Biochemist: The surface our binder covers is a mostly helical face of a carrier domain-containing protein from Thiodiazotropha, where nonpolar side chains lie among charged and polar ones. The target's sequence is MKGSTDTQFKLELKKMIVDECRLDDFDPQDIKDDEYLAGPEARFGLDSIDMLQVIVTIKNRYGVHIQNDAESREILATINNLADHLRPE

The starting design, a 93-residue minibinder, is MSEKVREALEIIIKAAQGDAEAEEKLSQADYDPDPNFPKGLLSYGIELLSRPPTPAEFDNLIRLIEAWAKHSPKNREKLERLVEKVKELKASQ

Here is the predicted structure of the unmutated complex.
Amino acid sequence: MKGSTDTQFKLELKKMIVDECRLDDFDPQDIKDDEYLAGPEARFGLDSIDMLQVIVTIKNRYGVHIQNDAESREILATINNLADHLRPE
Amino acid sequence: MSEKVREALEIIIKAAQGDAEAEEKLSQADYDPDPNFPKGLLSYGIELLSRPPTPAEFDNLIRLIEAWAKHSPKNREKLERLVEKVKELKASQ
Repeated sequence: MKGSTDTQFKLELKKMIVDECRLDDFDPQDIKDDEYLAGPEARFGLDSIDMLQVIVTIKNRYGVHIQNDAESREILATINNLADHLRPE
Repeated sequence: MSEKVREALEIIIKAAQGDAEAEEKLSQADYDPDPNFPKGLLSYGIELLSRPPTPAEFDNLIRLIEAWAKHSPKNREKLERLVEKVKELKASQ
């Protein structure tokens, strides 16, 4: 089952983002599955240090490798993208 | 990544490995890491973590982040949290 079809899995990822990046003003349930997590269009204010924190956490919890900057930006673009990368099937 | 960011990363990496000349450069009053260093750290971290790091590579990344935290009070809290996460990843290997 693709990760983006699993609502509970996506809620867990939203909780992870809020916890790791200290987004205390955001309820994980209010993060939209298809909104940008980072960059100028995102409302969360994540910087490069936050992004690396998330990448380290993902590697630790899921054993997933990200090959380069371009791939990281695609994978971490939205919760849906992240979920599908972590659970492609 | 700009040449200045790459040069700054190299100096910090060498200092984290105990290189005396690099440590001296970091202690000089006129040394000032590039303001775009956070983006350089992200790029370096992604490249390092694209494959399973050796224990020495983990230690070098940890020392790099710790050295940067010493020189960036603005980012210190975030950098210290990042160090803890890298240590957790190393311990799980």

Structural biologist: All structures and effects here come from comparing computed interfaces, not from measurement. Binder helices 4 and 6 cover most of that face, which includes the target's nonpolar I49, M51, L52, I55 and V56, acidic E20, D47, D50 and D69, and basic R22, K59 and R61.

Biochemist: Does the R81A mutant improve binding over the starting design?

Structural biologist: No, predicted binding is on a par, so the edit is dropped. Binder R81, in helix 6, lies against target R22, two positive charges together. Alanine removes that pairing but only grazes target Q53, and binder L82 loses its backbone hydrogen bond to Q53. Relief and loss may cancel.

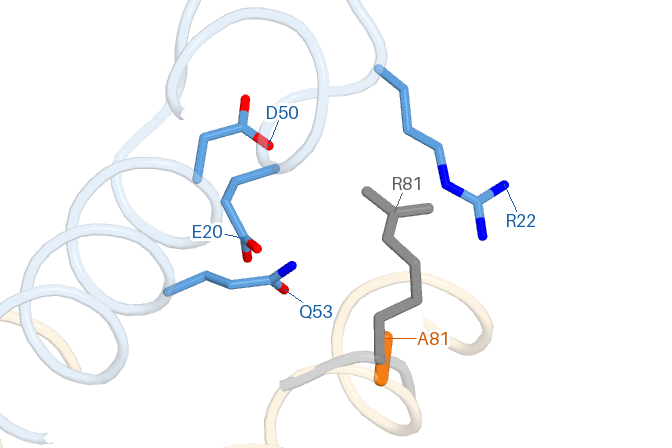
R81A near target E20, R22, D50 and Q53, with the old side chain gray, the new one orange and target residues blue. In every panel, a dashed line is a polar contact in that particular model; the text follows the consensus of the predictions, so the two can differ.

Biochemist: Do R81Q and L89N together push affinity up or down?

Structural biologist: Down, in the prediction. In helix 6, Q81 hydrogen-bonds to target R22, while N89 hydrogen-bonds to target K59 and N60 but gives up leucine's contact with V56. Binder L49 and S92 lose their hydrogen bonds to those same K59 and N60 residues. The new polar contacts may not repay these losses, though neither edit is isolated.

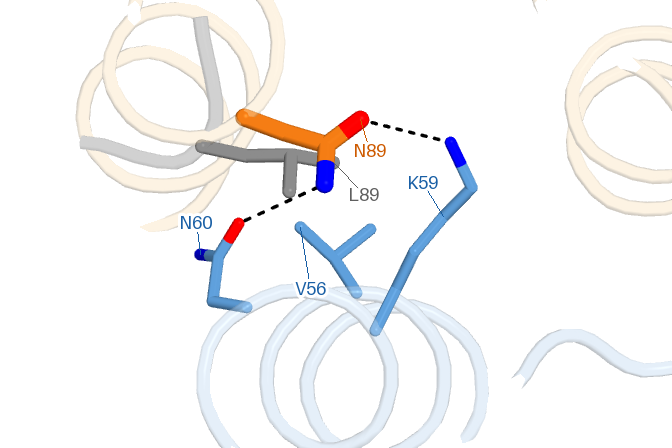
L89N beside target V56, K59 and N60.

Biochemist: Should I worry about L41F with I46E?

Structural biologist: Yes, binding is predicted to worsen sharply, with no reliable placement of the binder. In helix 4, L41 rests on target L52, and I46 on I55, N68 and D69. Phenylalanine may crowd the first site, while glutamate would put a negative charge beside both nonpolar I55 and acidic D69. Either could be responsible.

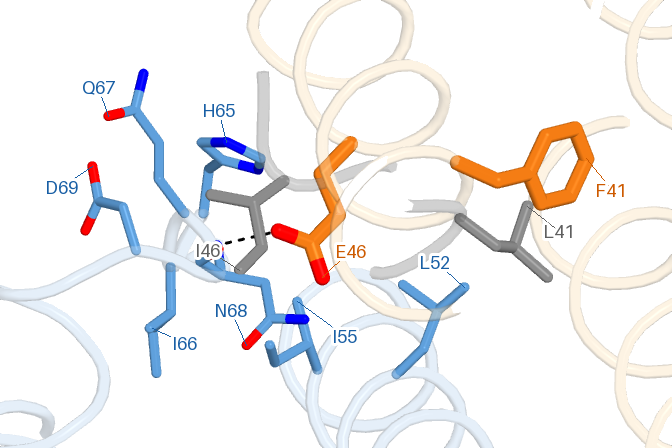
I46E and L41F with target L52, I55 and the stretch from H65 to D69.

Biochemist: Is the L42Y mutant a weaker or stronger partner?

Structural biologist: Stronger, the prediction suggests, and it becomes the current lead. Leucine at this helix 4 position touches target S48, M51 and L52. Tyrosine keeps those, reaches I55, D69, S72 and R73, and hydrogen-bonds to S72. Binder I46 also trades target D69 for S72. A long ring with a polar tip seems to suit a nonpolar patch with a polar rim.

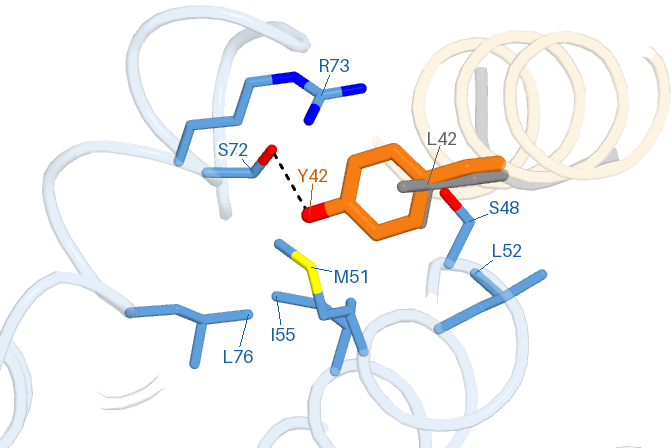
L42Y among target S48, M51, L52, I55, S72, R73 and L76.

Biochemist: What would you expect from adding N60K and K85R?

Structural biologist: Expect stronger binding, probably, and both join the current lead. Binder position 60, in helix 5, has no lasting target contact with either residue. In helix 6, R85 keeps lysine's salt bridge to target E20, remains near the like-charged R61, and leans on V56 instead of Q53. Binder I46 regains target D69. Arginine's longer reach is a plausible cause, but the credit belongs to the pair.

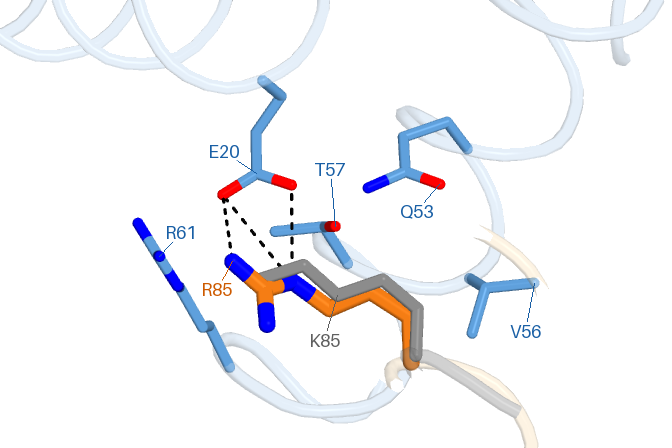
K85R with target E20, Q53, V56, T57 and R61.

Biochemist: If Y42L were the only difference from the current lead, would binding stay the same?

Structural biologist: No, it is predicted to decrease, so tyrosine stays. Leucine retreats to target S48, M51 and L52, giving up I55, D69, R73 and the hydrogen bond to S72. Binder I46 loses S72 too. This reversal supports tyrosine's contribution in a second background.

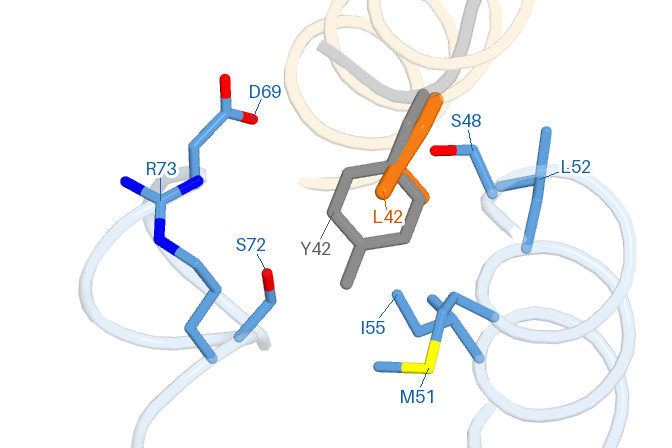
Y42L among target S48, M51, L52, I55, D69, S72 and R73.

Biochemist: Does K78R with L82F improve on the current lead?

Structural biologist: No, predicted binding declines steeply, and the binder finds no convincing position. In helix 6, K78 forms salt bridges with target D47 and D50 and lies along I49. L82 sits on target L52 and Q53. Arginine preserves the charge but changes the shape, and phenylalanine adds bulk, so either may fit a snug site poorly.

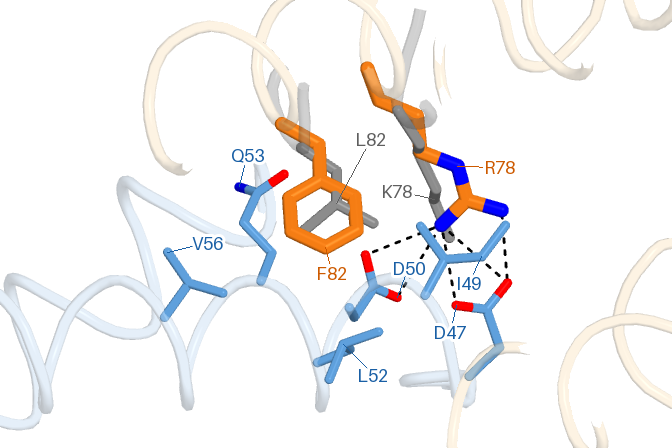
K78R and L82F with target D47, I49, D50, L52, Q53 and V56.

Biochemist: Which way do P38Q and S50G move affinity?

Structural biologist: Far down, as modelled, and the binder shifts on the target. In helix 4, P38 brushes target S48, whereas glutamine holds no contact. S50 touches target Q67, whereas glycine only skims R73. Binder S43 loses its hydrogen bond to target D69, and I46 loses D69 and S72. Removing a rigid proline and adding a flexible glycine may unsettle this helix.

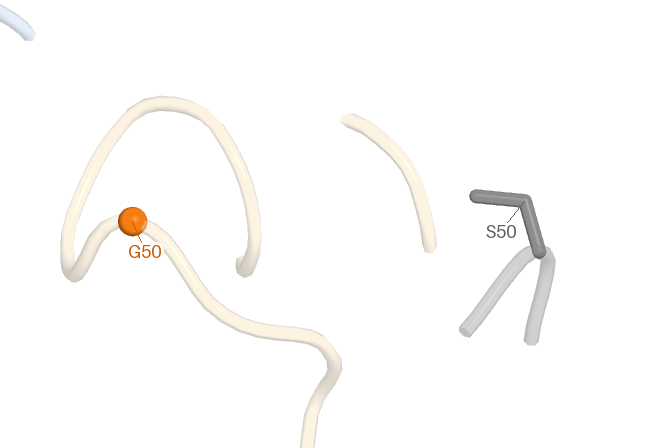
S50G, with the old binder laid onto the new pose and no target residue close enough to draw.

Biochemist: Is R81K with R85K cause for concern?

Structural biologist: Yes, binding is predicted to worsen. In helix 6, K81 stays near the positive charge of target R22 but no longer nestles against it. K85 keeps the bridge to target E20 and escapes R61, but swaps V56 for Q53. Binder L82 loses its backbone hydrogen bond to Q53. The lysines seem to pack less well while keeping the same charge.

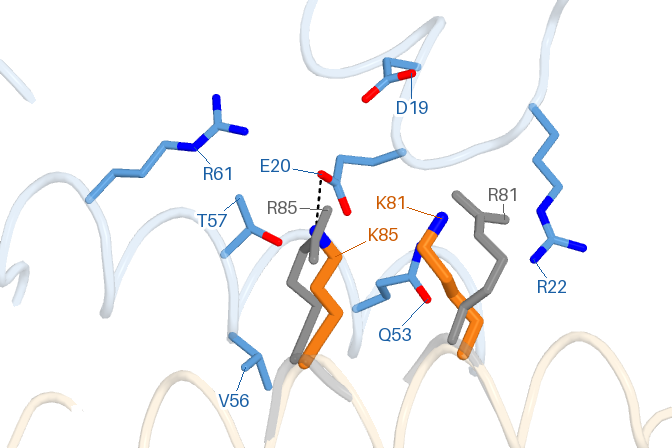
R85K and R81K with target D19, E20, R22, Q53, V56, T57 and R61.

Biochemist: Does K78I make a weaker or stronger partner?

Structural biologist: Much weaker, by prediction, with no dependable docking. Isoleucine might suit target I49, but it cannot replace lysine's salt bridges to D47 and D50. This edit comes alone, so the loss traces to this helix 6 position, probably to lysine's combination of charge and slender reach.

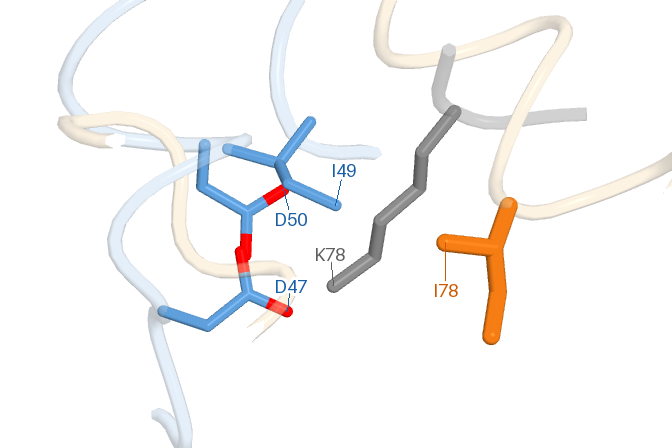
K78I laid onto the earlier design's pose, near target D47, I49 and D50.

Biochemist: What would you expect of V86S?

Structural biologist: Expect weaker binding, likely. Valine in helix 6 sits against target V56, which the smaller, polar serine hardly reaches. Binder R85 also loses V56, and I46 loses target D69. That nonpolar spot appears to need a nonpolar partner.

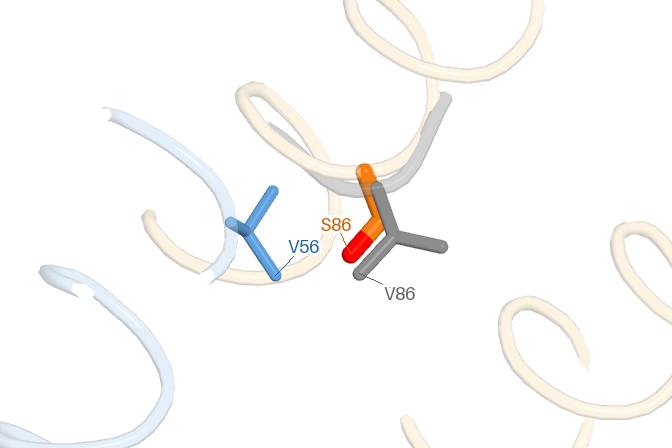
V86S opposite target V56.

Biochemist: With I46E and K78R, would binding remain the same?

Structural biologist: No, it is predicted to fall greatly, leaving no trustworthy arrangement. The edits disturb I46's seat on target I55, N68, D69 and S72, and K78's bridges to D47 and D50. Each has appeared in another sharply weakened pair, but neither alone, so their shares remain unknown.

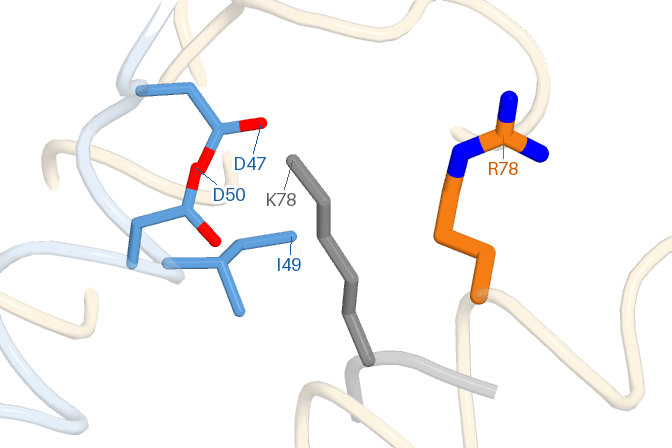
K78R laid onto the earlier design's pose, beside target D47, I49 and D50.

Biochemist: Is binding improved by E7K with S50D?

Structural biologist: No, the predicted decline is large, and the binder has no settled placement. E7, in helix 1, makes no persistent target contact, while S50, in helix 4, touches target Q67. Aspartate may be awkward there, or E7K may affect the binder's fold. The contacts don't settle it.

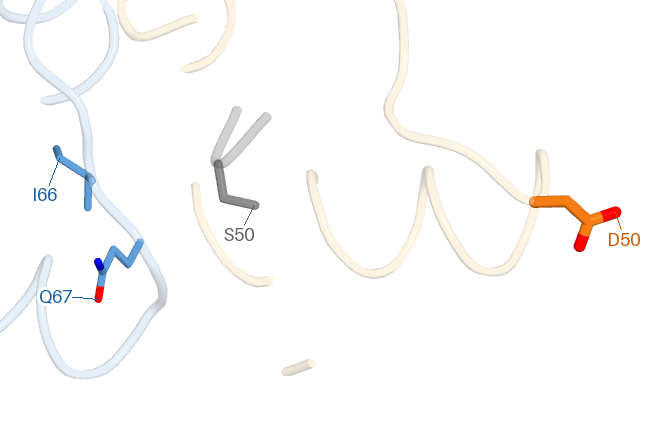
S50D laid onto the earlier design's pose, near target I66 and Q67.

Biochemist: Do K78F and L89V raise or lower affinity?

Structural biologist: They lower it greatly in the prediction, and no credible complex emerges. In helix 6, phenylalanine cannot bridge to target D47 and D50, and valine is shorter than the leucine spanning target V56, K59 and N60. Given K78I, losing lysine could suffice, so this says little about valine.

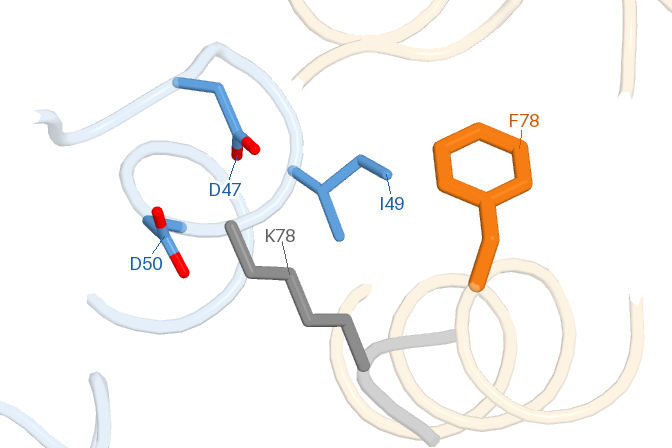
K78F laid onto the earlier design's pose, by target D47, I49 and D50.

Biochemist: Should P33W with S43A worry me?

Structural biologist: No, the pair is predicted to enhance binding, and both enter the current lead. Position 33, in helix 3, has no stable target contact before or after. In helix 4, A43 only grazes target D69, where serine made a hydrogen bond. Binder Y42 also loses target I55, and S50 loses Q67. The contacts don't explain this gain. Alanine might steady its helix, but neither edit is isolated.

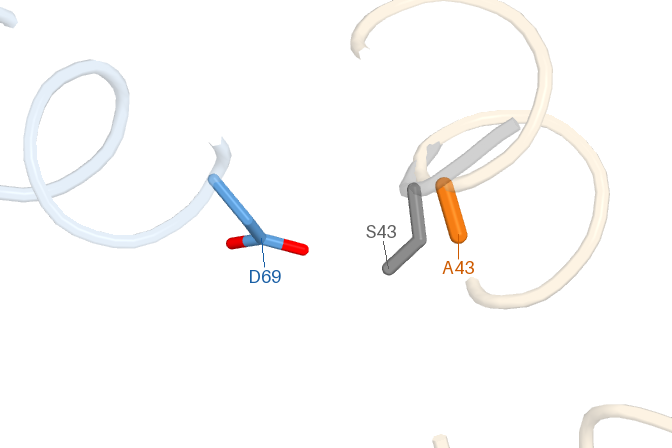
S43A next to target D69.

Biochemist: Is the mutant with L41R and L49M a weaker or stronger partner?

Structural biologist: Far weaker, the prediction suggests, with no assured binding position. In helix 4, arginine brings a charge to where L41 meets target L52. Methionine is more flexible than binder L49, which lies against target K59 and makes a backbone hydrogen bond with it. The charge seems the likelier problem, but the two can't be separated.

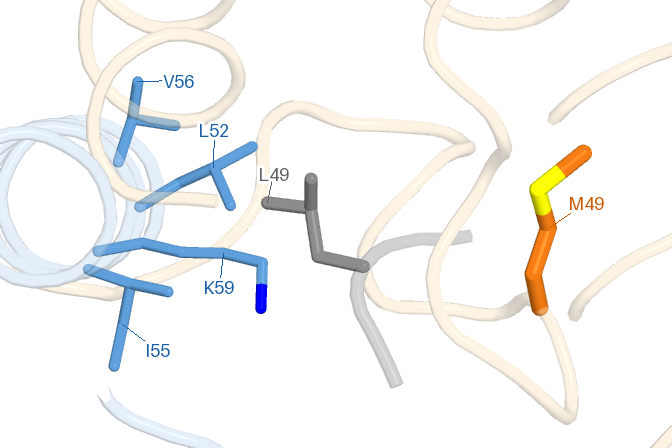
L49M laid onto the earlier design's pose, with target L52, I55, V56 and K59.

Biochemist: Which design comes out best overall?

Structural biologist: The one carrying P33W, L42Y, S43A, N60K and K85R, with a confidently modelled interface and far better predicted binding than the start. Its sequence is MSEKVREALEIIIKAAQGDAEAEEKLSQADYDWDPNFPKGLYAYGIELLSRPPTPAEFDKLIRLIEAWAKHSPKNREKLERLVERVKELKASQ

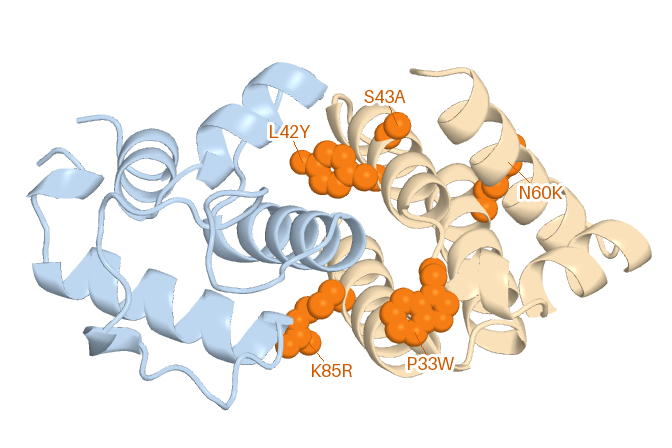
The whole final complex, with the target pale blue, the binder pale orange and side chains that differ from the start as orange spheres.

Biochemist: So what does this target want from a binder?

Structural biologist: The predictions favor nonpolar cover with well-placed polar ends. The clearest cases are tyrosine at binder 42, covering target M51 and L52 and hydrogen-bonding to S72; lysine at 78, bridging target D47 and D50; and valine at 86, against target V56. Evidence from paired edits also favors keeping binder L41 and L82 on target L52, I46 on I55, L49 and L89 by K59, and R85 bridging to E20.

They disfavor a nonpolar residue at binder 78 and a smaller side chain at 42 or 86. More tentatively, avoid charge or extra bulk on the target's nonpolar patch, and avoid trading that cover for hydrogen bonds.